# Mutating a nanobody against a thioredoxin domain-containing protein

The target is a thioredoxin domain-containing protein from an unclassified member of Candidatus Omnitrophota, and the sequence used may be a single domain of it.

Target sequence: MRKKFKVLAVVAVISTSSFVFGQSSPQAKVIAHYFHGSFRCVTCTNMEKYSKEAIETNFKDDLASGRLEFKAVNIEERGNEHFVDDYKLYTKSLILSRVKDGKEVKSKNLDKIWELARNKQKFMDYVTGEIREFMKDTQ

Starting nanobody (VHH): QVQLVESGGGLVQAGGSLRLSCAASGFTEDDYEMAWYRQAPGKEREWVAAINNRDGRTKYADSVKGRFTISRDNAKNTVYLQMNSLKPEDTAVYYCYVLGQYIYWGQGTQVTVSA

Modelled complex:
Amino acid sequence: MRKKFKVLAVVAVISTSSFVFGQSSPQAKVIAHYFHGSFRCVTCTNMEKYSKEAIETNFKDDLASGRLEFKAVNIEERGNEHFVDDYKLYTKSLILSRVKDGKEVKSKNLDKIWELARNKQKFMDYVTGEIREFMKDTQ
Amino acid sequence: QVQLVESGGGLVQAGGSLRLSCAASGFTEDDYEMAWYRQAPGKEREWVAAINNRDGRTKYADSVKGRFTISRDNAKNTVYLQMNSLKPEDTAVYYCYVLGQYIYWGQGTQVTVSA
Repeated sequence: MRKKFKVLAVVAVISTSSFVFGQSSPQAKVIAHYFHGSFRCVTCTNMEKYSKEAIETNFKDDLASGRLEFKAVNIEERGNEHFVDDYKLYTKSLILSRVKDGKEVKSKNLDKIWELARNKQKFMDYVTGEIREFMKDTQ
Repeated sequence: QVQLVESGGGLVQAGGSLRLSCAASGFTEDDYEMAWYRQAPGKEREWVAAINNRDGRTKYADSVKGRFTISRDNAKNTVYLQMNSLKPEDTAVYYCYVLGQYIYWGQGTQVTVSA
């Protein structure tokens, strides 16, 4: 069930070339999903923390505009079970998803996070670099 | 090689009980959880219960809380799902699942609860 989002449409006879406010248009956005389970080990918690920190530190404008979003997702919660099949998850994962017009058009698994989990700076550099590259393709 | 071997499924009348077992072998990980999922015909697979391998903490889906109990035998690396007060809506294939660094699934065991 989804909440209906009322678009406040201003019906005006435009006599002076004014923009219609209150309408949204489709836009591309990137969602960084960190997928985890119900019990949180130290490594799992650190990977979420480092991912979030990398994004909040290096992509402030993109977060503020809504072009980038970070979501931590428990794959064992009701309604989230499908993500395992959707992304063929074989581990706790950081997945980048590009969404346009409400549809995912591209995804990438940042599969080095486990390799880098013990080195915060290398982890954050990896996540930052991958997101920058992935967001270039939004053009 | 990681292996998950499930057993204990079957046919039972409503109100009855079953105990599922999942024996896990081939693990070298320090932190993981073992869990049960189920999938009824024509429905999406859903999480049922989980247990943490280190401290024994458990969690349950609301639909089974109070009726199902997950437990672990550390010496045998085996997880159990005691299913009491079974209802026809509990009918499903039950899958053993391990979530550590990697995700592993068992083959599934059928549970059928007749009215």

The structures are computed, and every effect on binding comes from a model's assessment of the predicted interface, not from measurement. Residues are numbered sequentially along each chain, without an antibody numbering scheme.

The starting nanobody surrounds target Phe39 with Glu33 from CDR1 and Ala50, Asn52, Arg57 and Lys59 from CDR2, while its Asp31 rests on target Cys41. CDR3 runs along the target loop from Leu89 to Lys92 and reaches target Trp114. From the framework, Arg45 forms a salt bridge with target Asp85, and Trp47 lies against target Glu76.

Each round mutates the nanobody and compares the result with the reference, the best design so far. Mutations are carried forward only when their variant becomes the reference.

1. Glu33Arg/Asn52Leu makes predicted binding much weaker. In the reference, both positions touch target Phe39, and Glu33 also hydrogen-bonds to its backbone, despite lying near the like charge of target Glu76. Arginine might seem a good answer to that repulsion, but the variant cannot be placed reliably on the target. Either the long cation or the loss of the polar amide could be responsible.

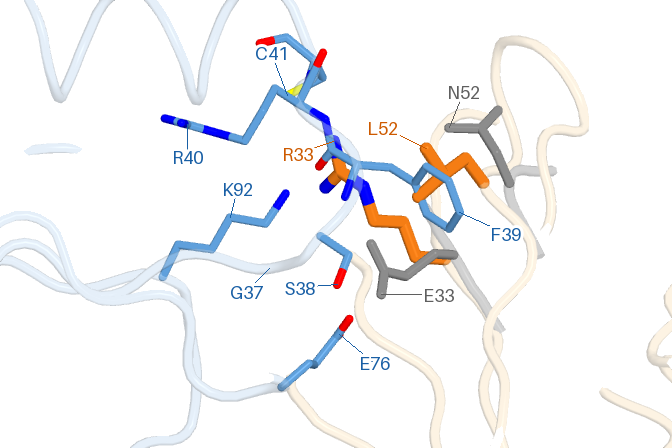
Glu33Arg/Asn52Leu laid onto the earlier pose near target Phe39 and Glu76, with old side chains in gray, new ones in orange and target residues in blue. These views use one predicted model apiece and draw its polar contacts as dashes; the text goes by what most predictions agree on, which may be fewer bonds.

2. With Arg57Gly in CDR2, predicted binding is much weaker. Arg57 lies against the ring of target Phe39, and the glycine variant has no dependable pose. Glycine removes the whole side chain and loosens the backbone, so lost packing and a more mobile loop are both plausible causes.

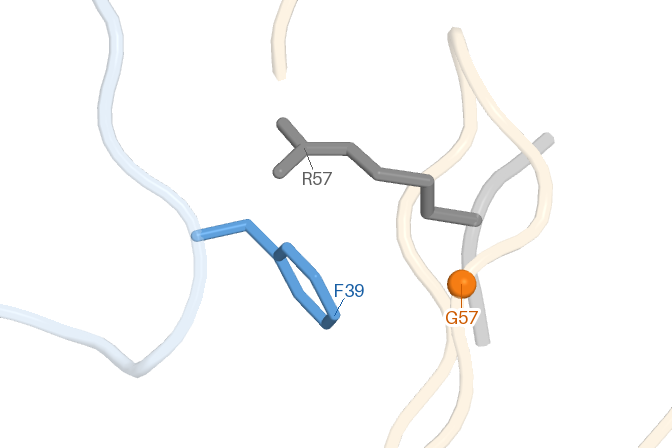
Arg57Gly beside target Phe39.

3. Glu33Asp, in CDR1, gives much weaker predicted binding. Aspartate keeps the charge but is shorter by a methylene group. The model settles on no clear arrangement, but a reasonable inference is that the shorter acid cannot reach the backbone of target Phe39 while still bringing negative charge toward target Glu76.

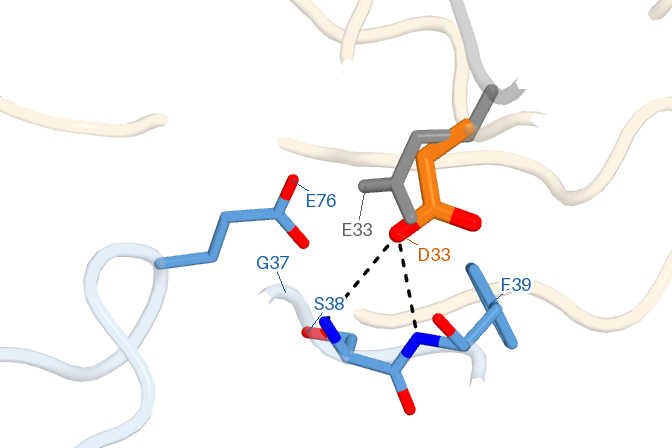
Glu33Asp with target Gly37, Ser38, Phe39 and Glu76.

4. The CDR3 pair Gln101Met/Ile103His leaves predicted binding far weaker. In the reference, Gln101 touches target Trp114 and makes a backbone hydrogen bond to target Thr91. Ile103 lies across target Leu89, Tyr90 and Thr91, pairing its backbone with that of Tyr90. A polar ring may fit there less well than a branched hydrocarbon, but the new pose is uncertain and the two mutations cannot be separated.

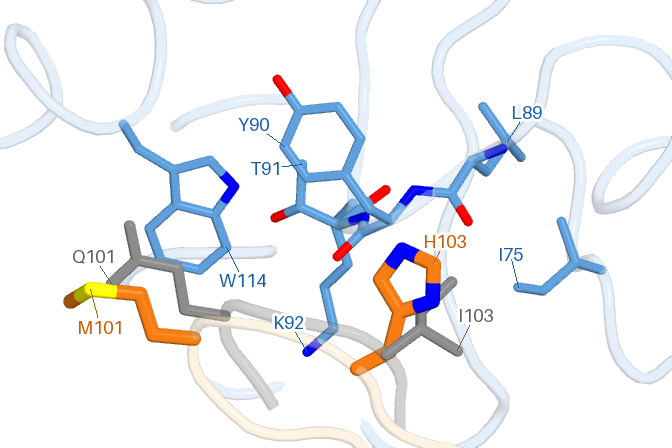
Gln101Met/Ile103His laid onto the earlier pose, with target Leu89 to Lys92 and Trp114.

5. After Gly100Ser, predicted binding is weaker. This CDR3 glycine only grazes target Lys92 and Trp114, and the serine variant has no reliable placement, so contacts do not explain the loss. The loop may need a backbone shape that glycine adopts more easily.

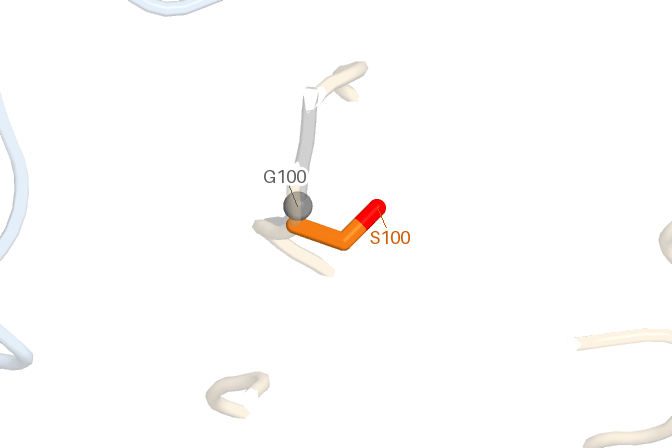
Gly100Ser, with no target residue close enough to be drawn.

6. Thr58Met in CDR2 also yields weaker predicted binding. Thr58 makes only glancing contact with target Phe39, and where methionine would sit is unresolved. The effect may be indirect, since replacing a β-branched residue could disturb its neighbors Arg57 and Lys59, which both lean on that ring.

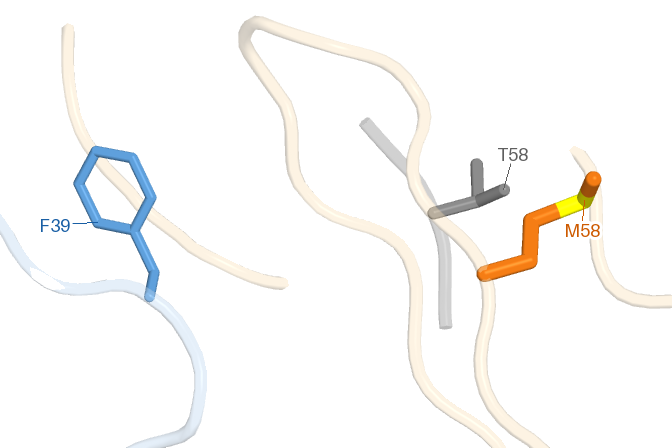
Thr58Met near target Phe39.

7. Leu99Arg in CDR3 makes predicted binding much weaker. Leu99 rests against target Lys92, whose long hydrocarbon stem suits a nonpolar partner. Arginine would bring extra bulk and a positive charge next to that lysine, which may be why no convincing complex emerges.

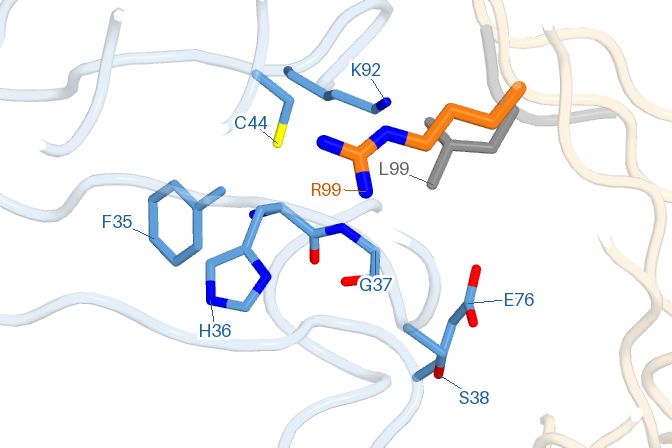
Leu99Arg laid onto the earlier pose, among target residues including Gly37, Glu76 and Lys92.

8. When Arg57Lys is tried, predicted binding is much weaker. The charge is preserved, yet the packing on target Phe39 gives way to an uncertain pose. Together with round 2, this suggests that the flat guanidinium group of arginine matters, as it offers an aromatic ring a broader surface than lysine can.

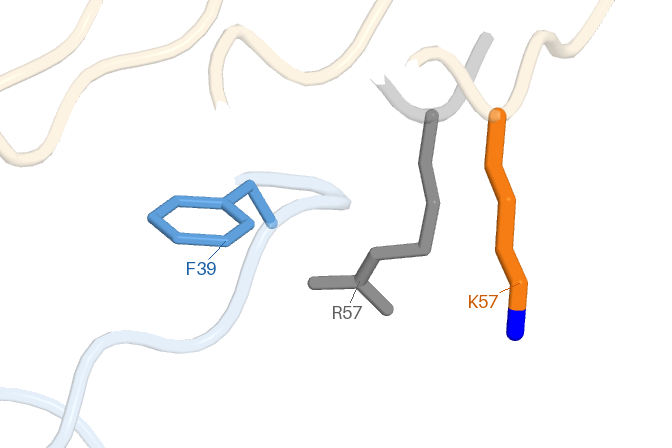
Arg57Lys beside target Phe39.

9. Asn52Ile in CDR2 results in far weaker predicted binding. Asn52 touches target Phe39, whereas the isoleucine variant cannot be positioned with confidence. Added hydrophobicity is apparently not enough here, and branching close to the backbone may be a poor fit for the space.

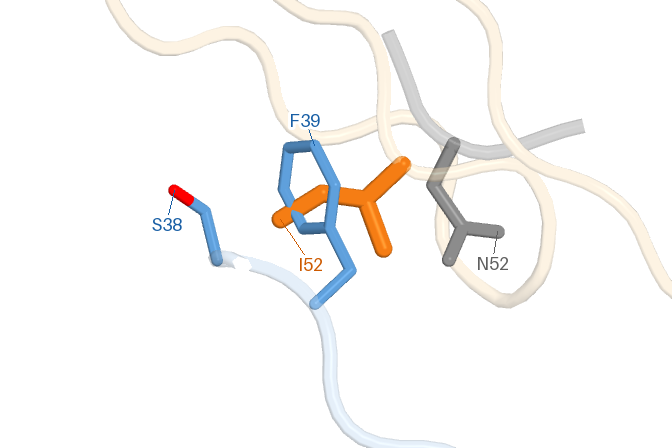
Asn52Ile laid onto the earlier pose, next to target Ser38 and Phe39.

10. With Asn52Tyr, predicted binding is much stronger, and this variant becomes the reference. Tyrosine keeps the contact with target Phe39, and its flat ring probably matches the phenyl group better than a small amide or a branched aliphatic chain does. Contacts also appear elsewhere. Nanobody Tyr37 meets target Glu81, and the backbones of Gly100 and Gln101 hydrogen-bond to target Lys92, so part of the gain may come from better seating of the whole nanobody.

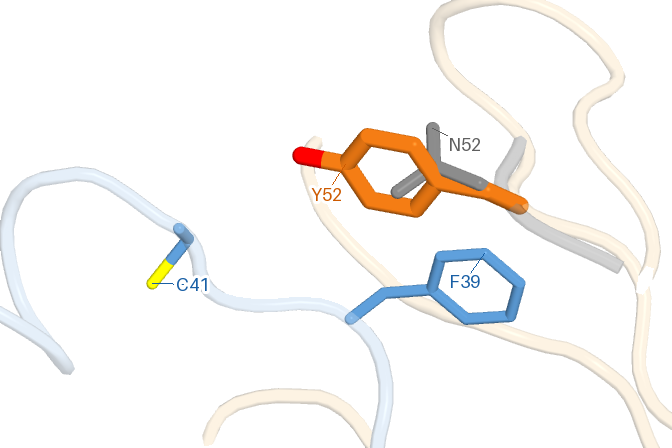
Asn52Tyr with target Phe39 and Cys41.

11. Glu33Ala/Leu99Met gives much weaker predicted binding than the new reference. Alanine cannot reproduce the hydrogen bond from the Glu33 side chain to the backbone of target Phe39, and it offers little packing surface. Methionine replaces the leucine on target Lys92 with a more flexible chain. No trustworthy pose results, and either change could account for that.

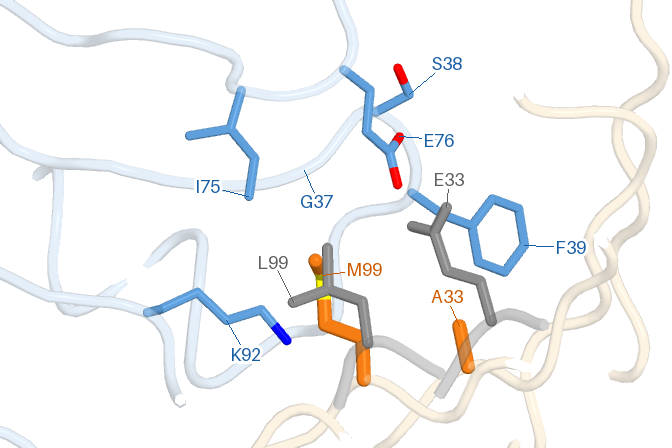
Glu33Ala/Leu99Met with target residues including Phe39, Glu76 and Lys92.

12. For Asp31Asn/Ala50Ile, predicted binding is again much weaker. In the reference, Asp31 of CDR1 sits on target Cys41, while Ala50 of CDR2 now only brushes target Phe39. Isoleucine might crowd the residues around that ring, or the charge at position 31 might matter. The variant's placement is too uncertain to decide.

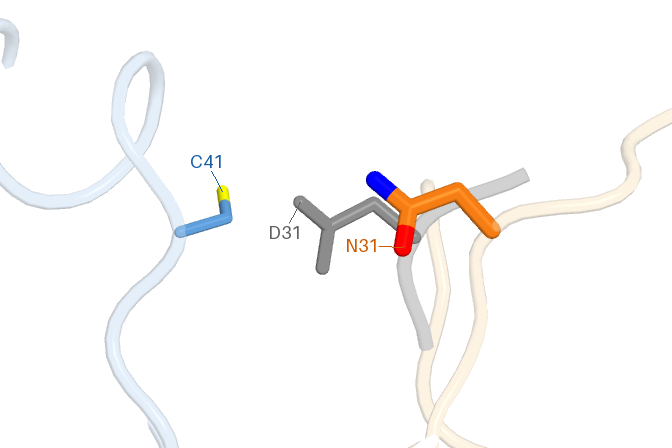
Asp31Asn laid onto the earlier pose beside target Cys41.

13. Arg57Gly, now made alongside Tyr52, leaves predicted binding much weaker. This time there is a pose to inspect. Glycine hardly reaches target Phe39, where arginine packed, and framework Trp105 loses its contact with target Val84. Tyr52 therefore does not seem to make Arg57 dispensable.

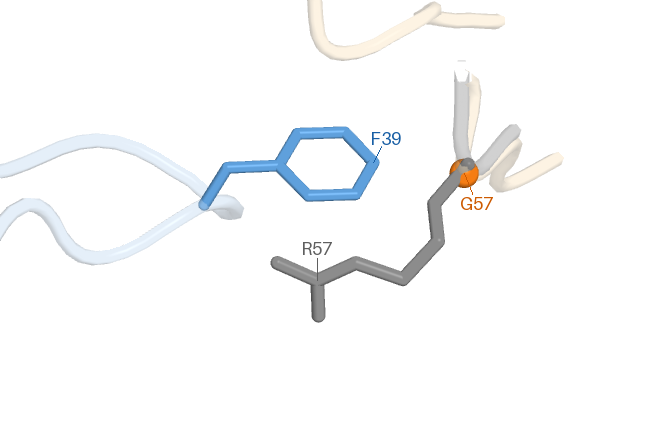
Arg57Gly and target Phe39.

14. Glu33Ile/Ile51Phe produces far weaker predicted binding. Ile33 touches target Phe39 and Cys41 but lacks the hydrogen bond of glutamate, and position 51 in CDR2 goes from a faint contact with Phe39 to no consistent one. The nanobody shifts, so that its Asp30 forms a salt bridge with target Arg118 and its Asp31 packs against target Val42 and bonds to that backbone. Meanwhile, framework Tyr37, Arg45 and Trp47 lose their respective contacts with target Glu81, Asp85 and Glu76. The new CDR1 contacts apparently do not repay these losses.

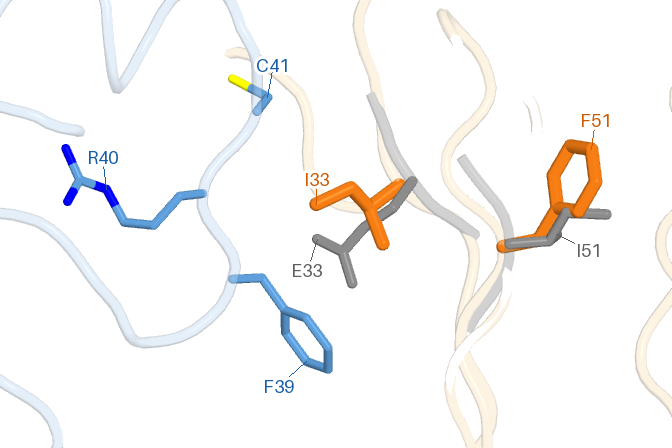
Glu33Ile/Ile51Phe with the old binder laid onto the new pose, near target Phe39, Arg40 and Cys41.

15. Tyr52Asn/Arg57Leu makes predicted binding much weaker. Both CDR2 side chains lie against target Phe39 in the reference, and without them the model finds no firm pose. The reversion undoes the gain of round 10, and earlier results at position 57 suggest a further cost, although leucine is not tested alone.

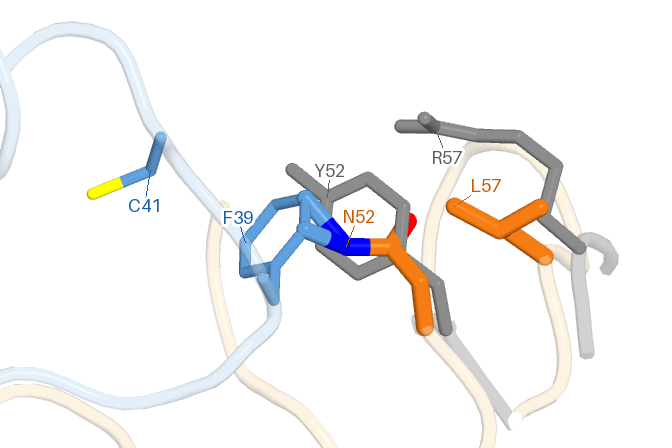
Tyr52Asn/Arg57Leu with target Phe39 and Cys41.

16. Glu33His/Gln101Arg gives stronger predicted binding, and both mutations join Tyr52 in the reference. His33 still touches target Phe39 but gives up the bond to its backbone, instead packing against and hydrogen-bonding to target Glu76. A likely repulsion is thus replaced by a polar partnership. Arg101, like the glutamine before it, pairs backbones with target Lys92 and rests on target Trp114. Nanobody Tyr97 gains packing and a hydrogen bond with Glu76, while Tyr37 and Trp47 lose contacts with target Glu81, and Trp105 with target Val84. The contacts point toward His33 as the source of the gain, but no variant isolates it.

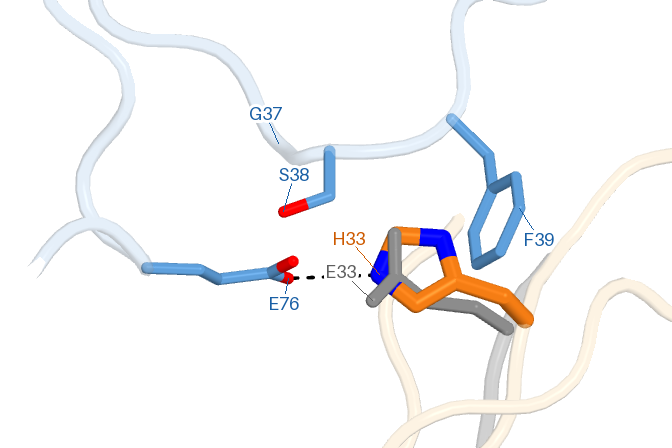
Glu33His with target Gly37, Ser38, Phe39 and Glu76.

17. With Tyr97Phe in CDR3, predicted binding is stronger, and the mutation is kept. Removing the hydroxyl sacrifices a hydrogen bond to target Glu76, though the ring stays against that residue. Nanobody Trp47 now hydrogen-bonds to Glu76 and recovers its backbone bond to target Glu81, and His33 gains contact with target Gly37. The hydroxyl may have stood in the way of a better arrangement, which shows why a hydrogen bond should be judged together with its surroundings.

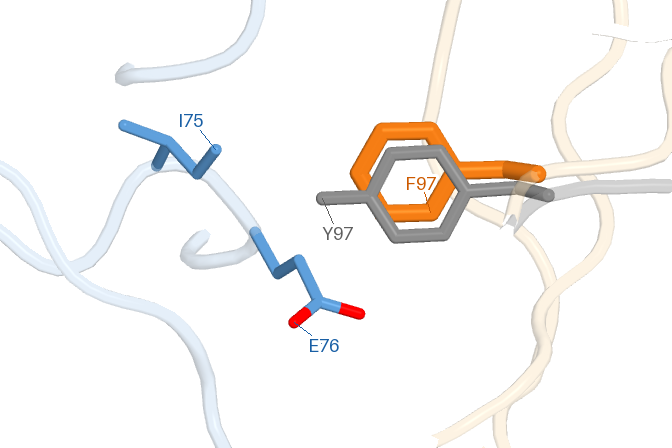
Tyr97Phe beside target Ile75 and Glu76.

The best design overall is Glu33His/Asn52Tyr/Tyr97Phe/Gln101Arg. Its predicted binding is much stronger than that of the starting nanobody, and its interface is modelled with confidence.

Final sequence: QVQLVESGGGLVQAGGSLRLSCAASGFTEDDYHMAWYRQAPGKEREWVAAIYNRDGRTKYADSVKGRFTISRDNAKNTVYLQMNSLKPEDTAVYYCFVLGRYIYWGQGTQVTVSA

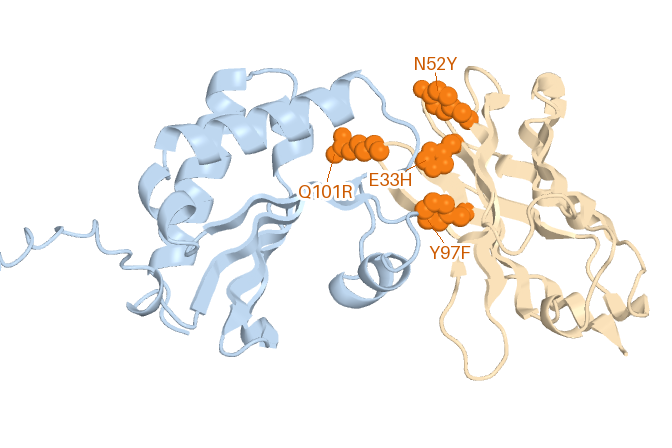
The whole final complex, with the target in pale blue, the nanobody in pale orange and the side chains that differ from the start as orange spheres.

The predictions favor a binder that encloses target Phe39 with broad, flat side chains: tyrosine at position 52 and arginine at 57, supported by Lys59, which also bonds to the backbone of target Ser38. Around target Glu76, they favor hydrogen-bond donors at His33 and Trp47, with a plain phenyl ring at position 97. Along the target loop from Leu89 to Lys92, they favor backbone hydrogen bonds from Gly100, Arg101 and Ile103, with nonpolar side chains at 99 and 103 and a long one at 101 to reach target Trp114. The framework completes the interface, with Arg45 paired with target Asp85 and Trp105 against target Val84.

The predictions argue against glycine or lysine at nanobody position 57, isoleucine at 52, a shortened acid at 33 and arginine at 99, and less sharply against serine at 100 and methionine at 58. They also disfavor the shifted pose that gains CDR1 contacts at the expense of the framework's hold on the target.